# Side-chain replacements in an antibody against a KTSC domain protein

The surface this antibody covers on its target, a KTSC domain-containing protein from Mesorhizobium, has two kinds of chemistry. Aromatic side chains, mostly on strands, form a cluster, while a helix and the loop after it offer charged groups and amides. The binder is an Fv, the paired variable domains of a heavy and a light chain.

Target sequence: MPSTSIRKTEYDPDRRILSVWFVATGKRYEFEGVPPETFAAFRAAFAKGRYFNDHIRNNFRYHLVASDSDPG

Starting binder: VH: QVQLVQSGAEVKKPGASVKVSCKASGYTFTDYNMHWVRQAPGQGLEWMGWIDPNTGRTNYAQKVQGRVTMTADTSTSTAYMDLRSLRSDDTAVYYCARDRFEYGMDVWGQGTTVTVSS VL: DIVMTQTPLSLSVTPGQPASISCKSSQSEEDLSVSSTLYWYLQKPGQPPQLLIYEVSDRASGVPDRFSGSGSGTDFTLKISRVEAEDVGIYYCMQGVGVIYTFGQGTKVEIK

Predicted structure:
């Protein structure tokens, strides 16, 4: 069963952009306008995939980052 | 097998309401958004909105905002779309579709025909 | 608001010949630094839509390799290298930009 498994994240607090790399595809998405307190809660979450689905995915505009795959 | 099975066809008068059901099986219902998409006769696909079954959070297309309510019953793995104050231009086939992040709407229900006529 | 514009709206193809469908997003140029997430769906006659292409160019499970997606920015293309009778139907592009989802108008593909 595919799941929202997250390989890594990066957060730019000045631009409020959250980058998320997904395990299944290796793709990177940028989420816009993410408050610092939301990133802190996300980073601290025990089940990061669940937190992403509940609090990130549906709450912020996002876009696929072209040609930026991080296999490792 | 992932499946979405929808309720049967409905015939309604203008001003009435309709509630369409979509029963999910073969996956964890609360892990994925459920979308509703409709298609008027001879027309293209029109996105109506989504629900997150885990939180109950919804977002609706502007055109149906105020007339639609989407709900989910996690105990039966069933999503519902309730459309009120029906008009003749609400005549359409209504689809539910599971939204798998990254992969889009990868599983669709069979569709429910709603006919609104005087 | 994002508008997805497909061209052509109708396409009549001799079997075995290629077909090409264009989809253009109205996203602002300020959003063009990265690719938008784009999907293609096929609705065969009398059937619900089915996912064909996700993330611009990746084929869904079971989709033949004669289907290919490409594009970046606001301009996207679906190609069918050799149209077969089973490919008849209406093709829709779709873009999601967070909480809002938008379909193109559809392109009807017929055999002539």
């Amino acid at each position: 069963m595919p799941s929202t498994s997250i390989r890594k994240t990066e957060y730019d607090p000045d631009r409020r952009i959250l980058s998320v790399w997904f395990v299944a595809t290796g793709k990177r998405y940028e989420f816009e306008g993410v408050p610092p307190e939301t990133f802190a809660a996300f980073r601290a979450a025990f089940a990061k995939g669940r937190y992403f689905n509940d609090h990130i995915r549906n709450n912020f505009r996002y876009h696929l980052v072209a040609s930026d795959s991080d296999p490792g | 097998q992932v499946q979405l099975v929808q309720s049967g066809a409905e015939v309604k008068k203008p001003g009435a309401s309709v509630k369409v059901s979509c029963k999910a099986s073969g996956y964890t219902f609360t892990d994925y958004n459920m979308h509703w998409v409709r298609q008027a006769p001879g027309q293209g696909l029109e996105w109506m909105g989504w629900i997150d079954p885990n939180t109950g959070r919804t977002n609706y297309a502007q055109k149906v905002q105020g007339r639609v309510t989407m709900t989910a019953d996690t105990s039966t793995s069933t999503a519902y779309m309730d459309l009120r104050s029906l008009r003749s231009d609400d005549t359409a086939v209504y689809y539910c579709a599971r939204d798998r992040f990254e992969y889009g709407m990868d599983v669709w229900g069979q569709g429910t025909t709603v006919t609104v006529s005087s | 608001d994002i508008v997805m514009t497909q061209t052509p709206l109708s396409l009549s193809v001799t079997p075995g010949q290629p077909a090409s469908i264009s989809c253009k997003s109205s996203q602002s140029e300020e959003d063009l630094s990265v690719s938008s997430t784009l999907y293609w769906y096929l609705q065969k006659p009398g059937q619900p839509p089915q996912l064909l292409i996700y993330e611009v160019s990746d084929r869904a499970s079971g989709v033949p390799d004669r289907f290919s997606g490409s594009g970046s920015g606001t301009d996207f293309t679906l190609k069918i290298s050799r149209v077969e009778a089973e490919d008849v139907g209406i093709y829709y592009c779709m873009q999601g930009v967070g909480v809002i989802y938008t379909f193109g108008q559809g392109t009807k593909v017929e055999i002539k």

All structures and effects on binding here are computed by a model, not measured. Numbering runs sequentially along each chain rather than following an antibody scheme. Each round modifies the current lead, the best design so far.

## Round 1: heavy Arg100Leu/Glu102Leu

With heavy Arg100Leu/Glu102Leu, both in CDR-H3, predicted affinity is essentially unchanged. Heavy Arg100 only grazes target Arg57, whereas its replacement rests against target Pro2. Heavy Leu102 keeps the glutamate's contacts with target Phe22 and Tyr29 but cannot form its hydrogen bond to Thr25.

Elsewhere, packing shifts and heavy Asp31 loses its salt bridge to target Arg50. Gains and losses may roughly cancel, and the starting design remains the current lead.

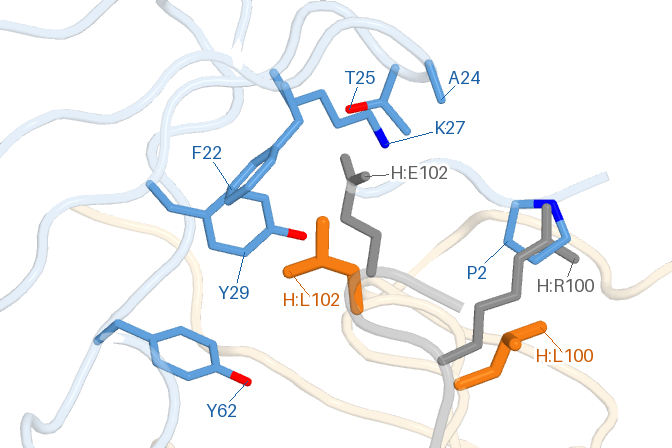
Heavy Arg100Leu/Glu102Leu, with old side chains in gray, new ones in orange, and target residues including Pro2, Phe22, Thr25 and Tyr29 in blue. These views use one predicted model apiece and draw its polar contacts as dashes; only those that persist from model to model count as bonds in the text.

## Round 2: heavy Asn33Tyr/Asp52Asn

The variant carrying heavy Asn33Tyr/Asp52Asn is predicted to bind better and becomes the current lead. In CDR-H1, the tyrosine preserves a hydrogen bond to target Asn58, adds one to the backbone of Asn53, and lies against Asn53 and Arg57. In CDR-H2, the old aspartate sits near target Asp54, a like charge, while neutral asparagine forms a hydrogen bond with it.

Heavy Thr30 and Asp31 also gain hydrogen bonds, while heavy Glu102, light Ser35 and light Tyr101 lose earlier ones. Fuller packing and relief of repulsion are both plausible causes, but their shares cannot be separated.

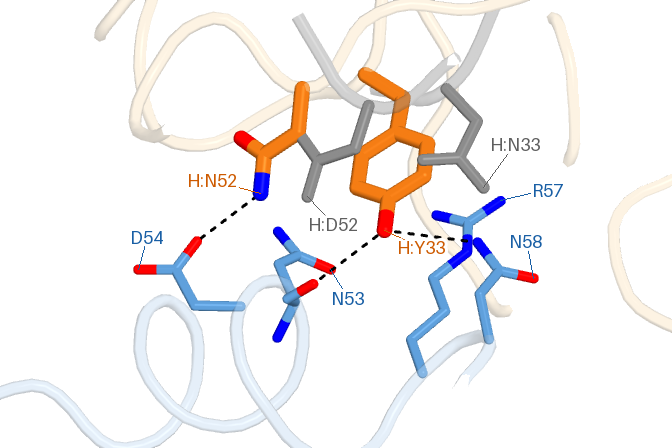
Heavy Asn33Tyr/Asp52Asn with target Asn53, Asp54, Arg57 and Asn58.

## Round 3: heavy Tyr33Arg/Tyr103Arg

Heavy Tyr33Arg/Tyr103Arg makes predicted affinity fall sharply, so the current lead stands. In the lead, heavy Tyr33 engages target Asn53, Arg57 and Asn58, while heavy Tyr103 in CDR-H3 has no consistent partner. The model cannot place the variant reliably. Trading a ring for a positive charge near target Arg57 may be costly, though either replacement could contribute.

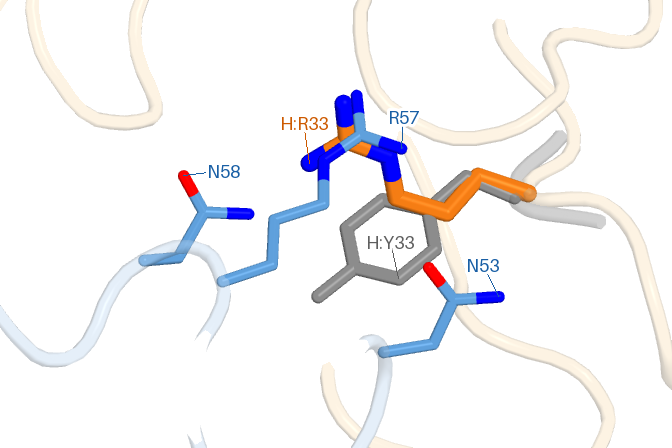
Heavy Tyr33Arg, overlaid on the earlier pose, with target Asn53, Arg57 and Asn58.

## Round 4: heavy Asn52Gln

By the model, heavy Asn52Gln leaves the antibody less likely to bind, and it is set aside. Glutamine has the same amide group that heavy Asn52 offers to target Asp54, on a chain one carbon longer. That extra reach may spoil the hydrogen bond's geometry, but the variant's pose is too uncertain to tell.

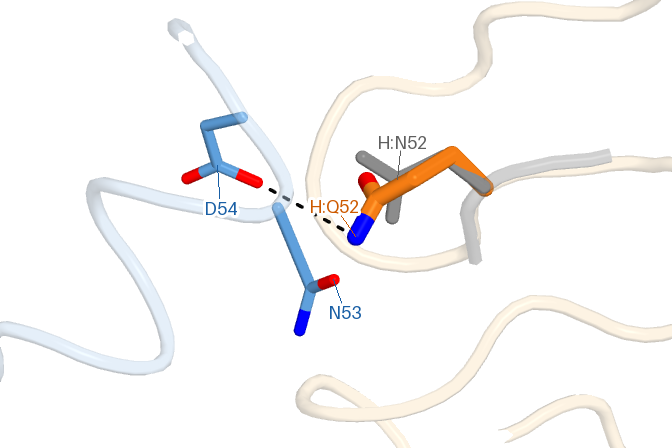
Heavy Asn52Gln beside target Asn53 and Asp54.

## Round 5: heavy Glu102Asn

With heavy Glu102Asn, the design is predicted to bind far worse, and glutamate stays. In the current lead, this CDR-H3 residue leans on target Phe22. No dependable pose emerges for the variant. Since leucine is tolerated as part of round 1, lost charge alone is an unlikely explanation. Asparagine may offer too little nonpolar surface to the target's ring.

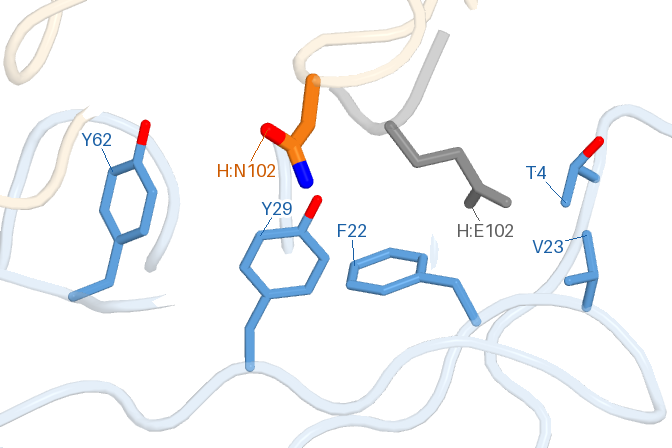
Heavy Glu102Asn, superimposed on the earlier pose, with target Phe22, Tyr29 and Tyr62.

## Round 6: heavy Asn52Arg

Heavy Asn52Arg brings a steep fall in predicted affinity and is not kept. Arginine might seem a natural partner for target Asp54, to which the asparagine hydrogen bonds, yet the model finds no convincing arrangement of the complex. Together with the glutamine result, this suggests that a compact side chain matters more here than an opposite charge.

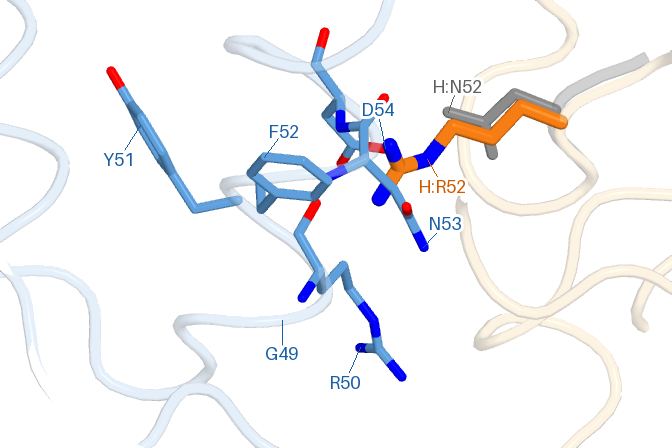
Heavy Asn52Arg, overlaid on the earlier pose, with target Gly49 through Asp54.

## Round 7: heavy Glu102Tyr

The heavy Glu102Tyr variant is much less likely to bind, by the model, so the current lead is unchanged. Whether the contact with target Phe22 survives is unclear, because the new pose is unreliable. A rigid, bulky ring may not fit where glutamate or leucine does, even next to an aromatic partner.

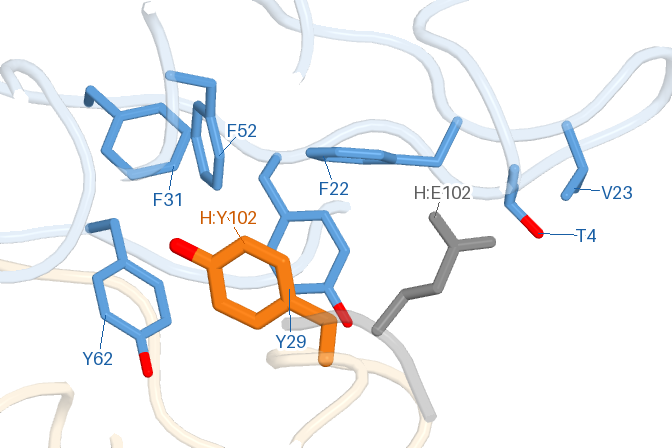
Heavy Glu102Tyr, placed on the earlier pose, with target Phe22, Tyr29, Phe31, Phe52 and Tyr62.

## Round 8: heavy Phe101Asp and light Ser35Leu

When heavy Phe101Asp is paired with light Ser35Leu, predicted affinity falls a long way, and neither is retained. In the current lead, heavy Phe101 of CDR-H3 nestles among target Phe22, Tyr29, Phe31, Phe52, Arg57 and Tyr62. Light Ser35 of CDR-L1 hydrogen bonds to the backbone of target Tyr62.

The variant yields no trustworthy contacts. Putting a carboxylate into a largely aromatic site is probably expensive, since it must shed water, but the light chain replacement may also matter.

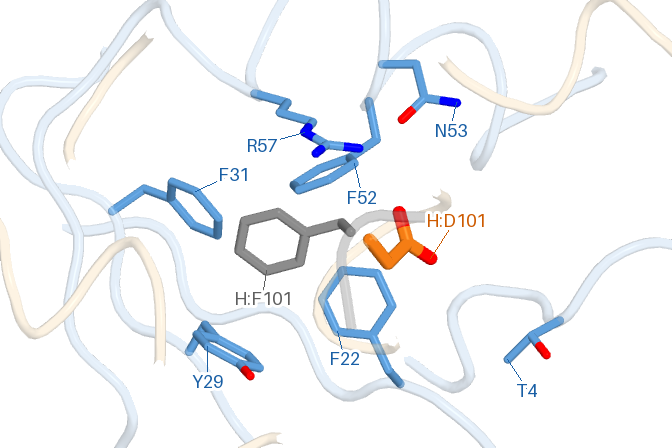
Heavy Phe101Asp, overlaid on the earlier pose, with target Phe22, Tyr29, Phe31, Phe52 and Arg57.

## Round 9: light Glu55Gln

With light Glu55Gln in CDR-L2, predicted affinity rises, and this variant becomes the current lead. The glutamate touches and hydrogen bonds to target Tyr29, while glutamine hydrogen bonds to both Tyr29 and Lys27. Heavy Glu102 also gains hydrogen bonds to target Thr25 and Tyr29, although heavy Thr30 loses one to target Arg50.

Glutamine keeps nearly the same shape without the charge. One interpretation is that this lets heavy Glu102 approach target Tyr29 without meeting another carboxylate.

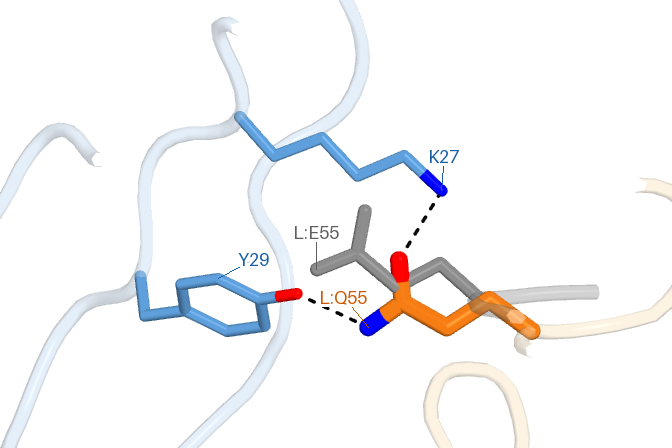
Light Glu55Gln with target Lys27 and Tyr29.

## Round 10: light Leu32Ala

Light Leu32Ala leaves predicted affinity about level and is not carried forward. Neither side chain at this CDR-L1 position keeps a stable contact with the target, which probably explains the indifference. New contacts elsewhere, heavy Arg100 with target Ser3 and light Val34 with target Arg61, bring no evident benefit.

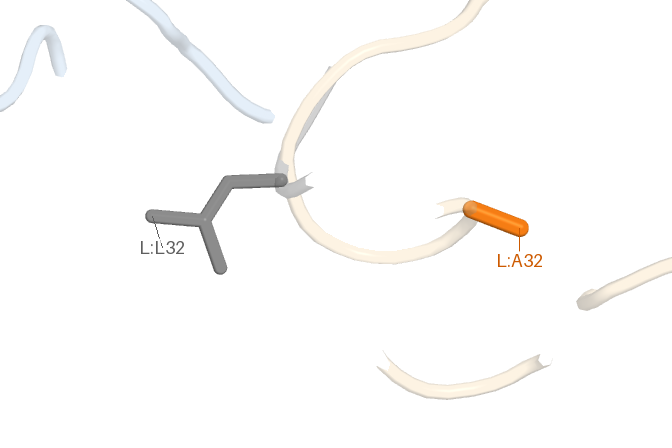
Light Leu32Ala, with the old binder overlaid on the new pose and no target residue near enough to draw.

## Round 11: light Ser33Lys/Gly96Lys

Light Ser33Lys/Gly96Lys makes the antibody more likely to bind, by the model, and both replacements enter the current lead. In CDR-L1, light Ser33 only brushes target Tyr62 and His63, and the lysine likewise just reaches His63. In CDR-L3, light Gly96 has no lasting contact, whereas light Lys96 hydrogen bonds to target Tyr62. That bond from a long donor side chain is the most visible explanation, but neither replacement is tested alone.

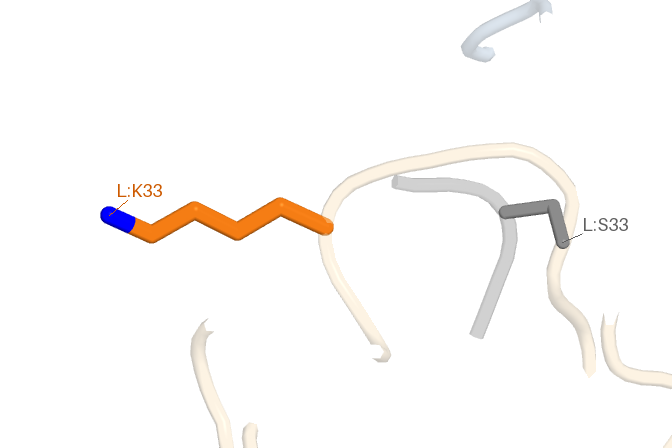
Light Ser33Lys, with the old binder superimposed on the new pose and no target residue close enough to show.

## Round 12: heavy Thr28Ser and light Val99Ile

The combination of heavy Thr28Ser and light Val99Ile is predicted to bind about as well as the current lead, which stays. At the CDR-H1 position, both threonine and serine merely skim target Arg50. In CDR-L3, isoleucine sits against target Asn58 just as valine does. These conservative replacements seem to give the target little that is new.

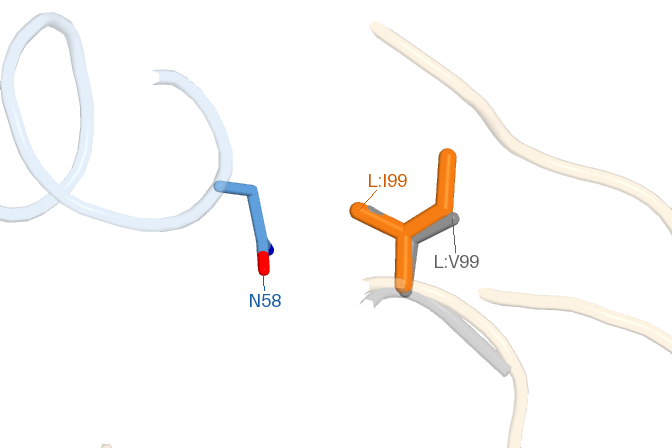
Light Val99Ile beside target Asn58.

## Round 13: light Ser35Asn

With light Ser35Asn, predicted affinity falls, so serine is retained. Asparagine preserves the hydrogen bonds to the backbone of target Tyr62 and adds packing against Arg61. Meanwhile, heavy Arg57 loses its packing against target Asn58. These modest differences do not clearly explain the result.

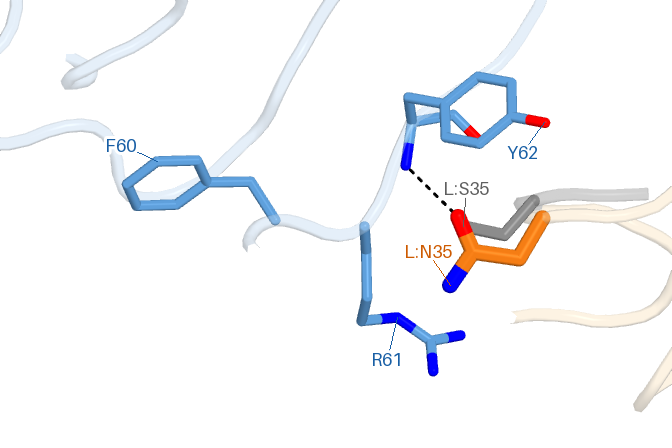
Light Ser35Asn with target Phe60, Arg61 and Tyr62.

## Round 14: heavy Arg57Tyr and light Ser36Tyr

A variant with heavy Arg57Tyr and light Ser36Tyr is predicted to bind worse and is dropped. Heavy Arg57 in CDR-H2 lies against target Asn58 and hydrogen bonds to its backbone, while light Ser36 in CDR-L1 has only a glancing contact with target Tyr62. Neither tyrosine finds a steady partner. Losing the arginine's interactions is a reasonable explanation, though the paired change leaves this open.

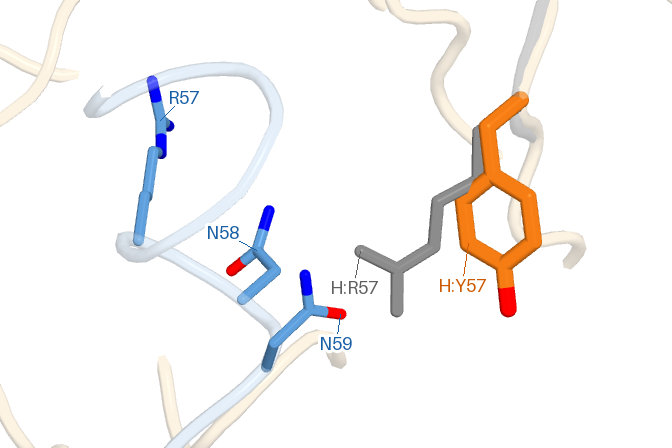
Heavy Arg57Tyr with target Arg57, Asn58 and Asn59.

## Round 15: heavy Phe101Gln and light Lys96Tyr

Heavy Phe101Gln with light Lys96Tyr makes binding far less likely, by the model, and the current lead holds. The replacements remove both the ring seated in the target's aromatic cluster and the lysine bonded to target Tyr62. The resulting complex cannot be modelled with confidence. As in round 8, a polar residue at heavy position 101 accompanies a large loss, but again a second replacement clouds the cause.

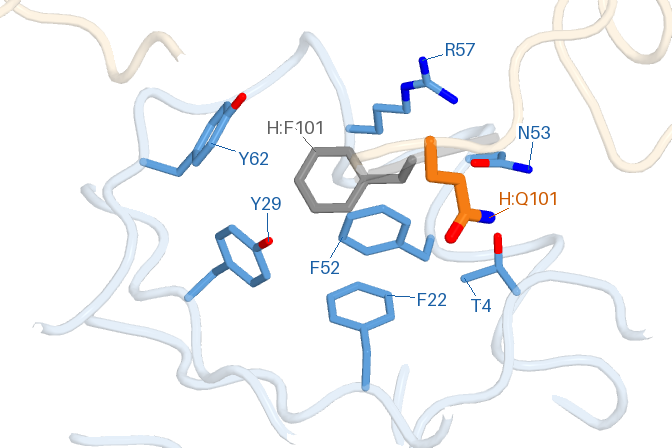
Heavy Phe101Gln, overlaid on the earlier pose, with target Phe22, Tyr29, Phe52, Arg57 and Tyr62.

## The resulting design

The best design of the series comes from round 11 and carries heavy Asn33Tyr/Asp52Asn and light Ser33Lys/Glu55Gln/Gly96Lys. It is predicted to bind far better than the starting antibody.

Its sequence: VH: QVQLVQSGAEVKKPGASVKVSCKASGYTFTDYYMHWVRQAPGQGLEWMGWINPNTGRTNYAQKVQGRVTMTADTSTSTAYMDLRSLRSDDTAVYYCARDRFEYGMDVWGQGTTVTVSS VL: DIVMTQTPLSLSVTPGQPASISCKSSQSEEDLKVSSTLYWYLQKPGQPPQLLIYQVSDRASGVPDRFSGSGSGTDFTLKISRVEAEDVGIYYCMQKVGVIYTFGQGTKVEIK

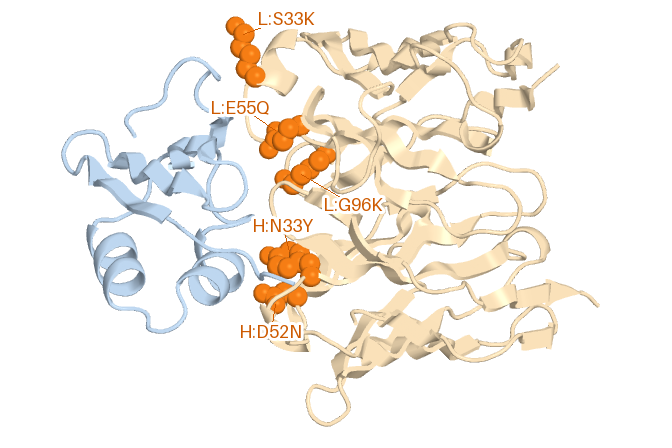
The whole final complex, with the target in pale blue, the binder in pale orange, and side chains that differ from the start as orange spheres.

## What this target wants from a binder

At the aromatic cluster, the predictions favor phenylalanine at heavy position 101, reaching target Phe22, Tyr29, Phe31, Phe52 and Tyr62. Beside it, heavy position 102 appears to suit a medium-sized side chain with some nonpolar surface: glutamate, or perhaps leucine. Around the cluster, the preferred design uses hydrogen bonds, from neutral light Gln55 to target Tyr29 and from small light Ser35 and long light Lys96 to target Tyr62. The gain with light Lys96 is seen only alongside light Lys33.

Along the helix and following loop, the predictions favor heavy Tyr33, which combines packing with hydrogen bonds, together with a short neutral amide at heavy position 52 facing target Asp54. Heavy Arg57 is worth keeping against target Asn58. Salt bridges join heavy Asp31, heavy Asp99 and light Asp58 to target Arg50, Arg57 and Lys27, respectively, although no round replaces these aspartates.

Single replacements argue against longer side chains at heavy position 52, asparagine or tyrosine at heavy 102, and asparagine at light 35. Paired replacements suggest, less directly, avoiding polar residues at heavy 101, arginine at heavy 33 and tyrosine at heavy 57. Overall, the model prefers an aromatic anchor surrounded by polar side chains whose length and charge suit their partners.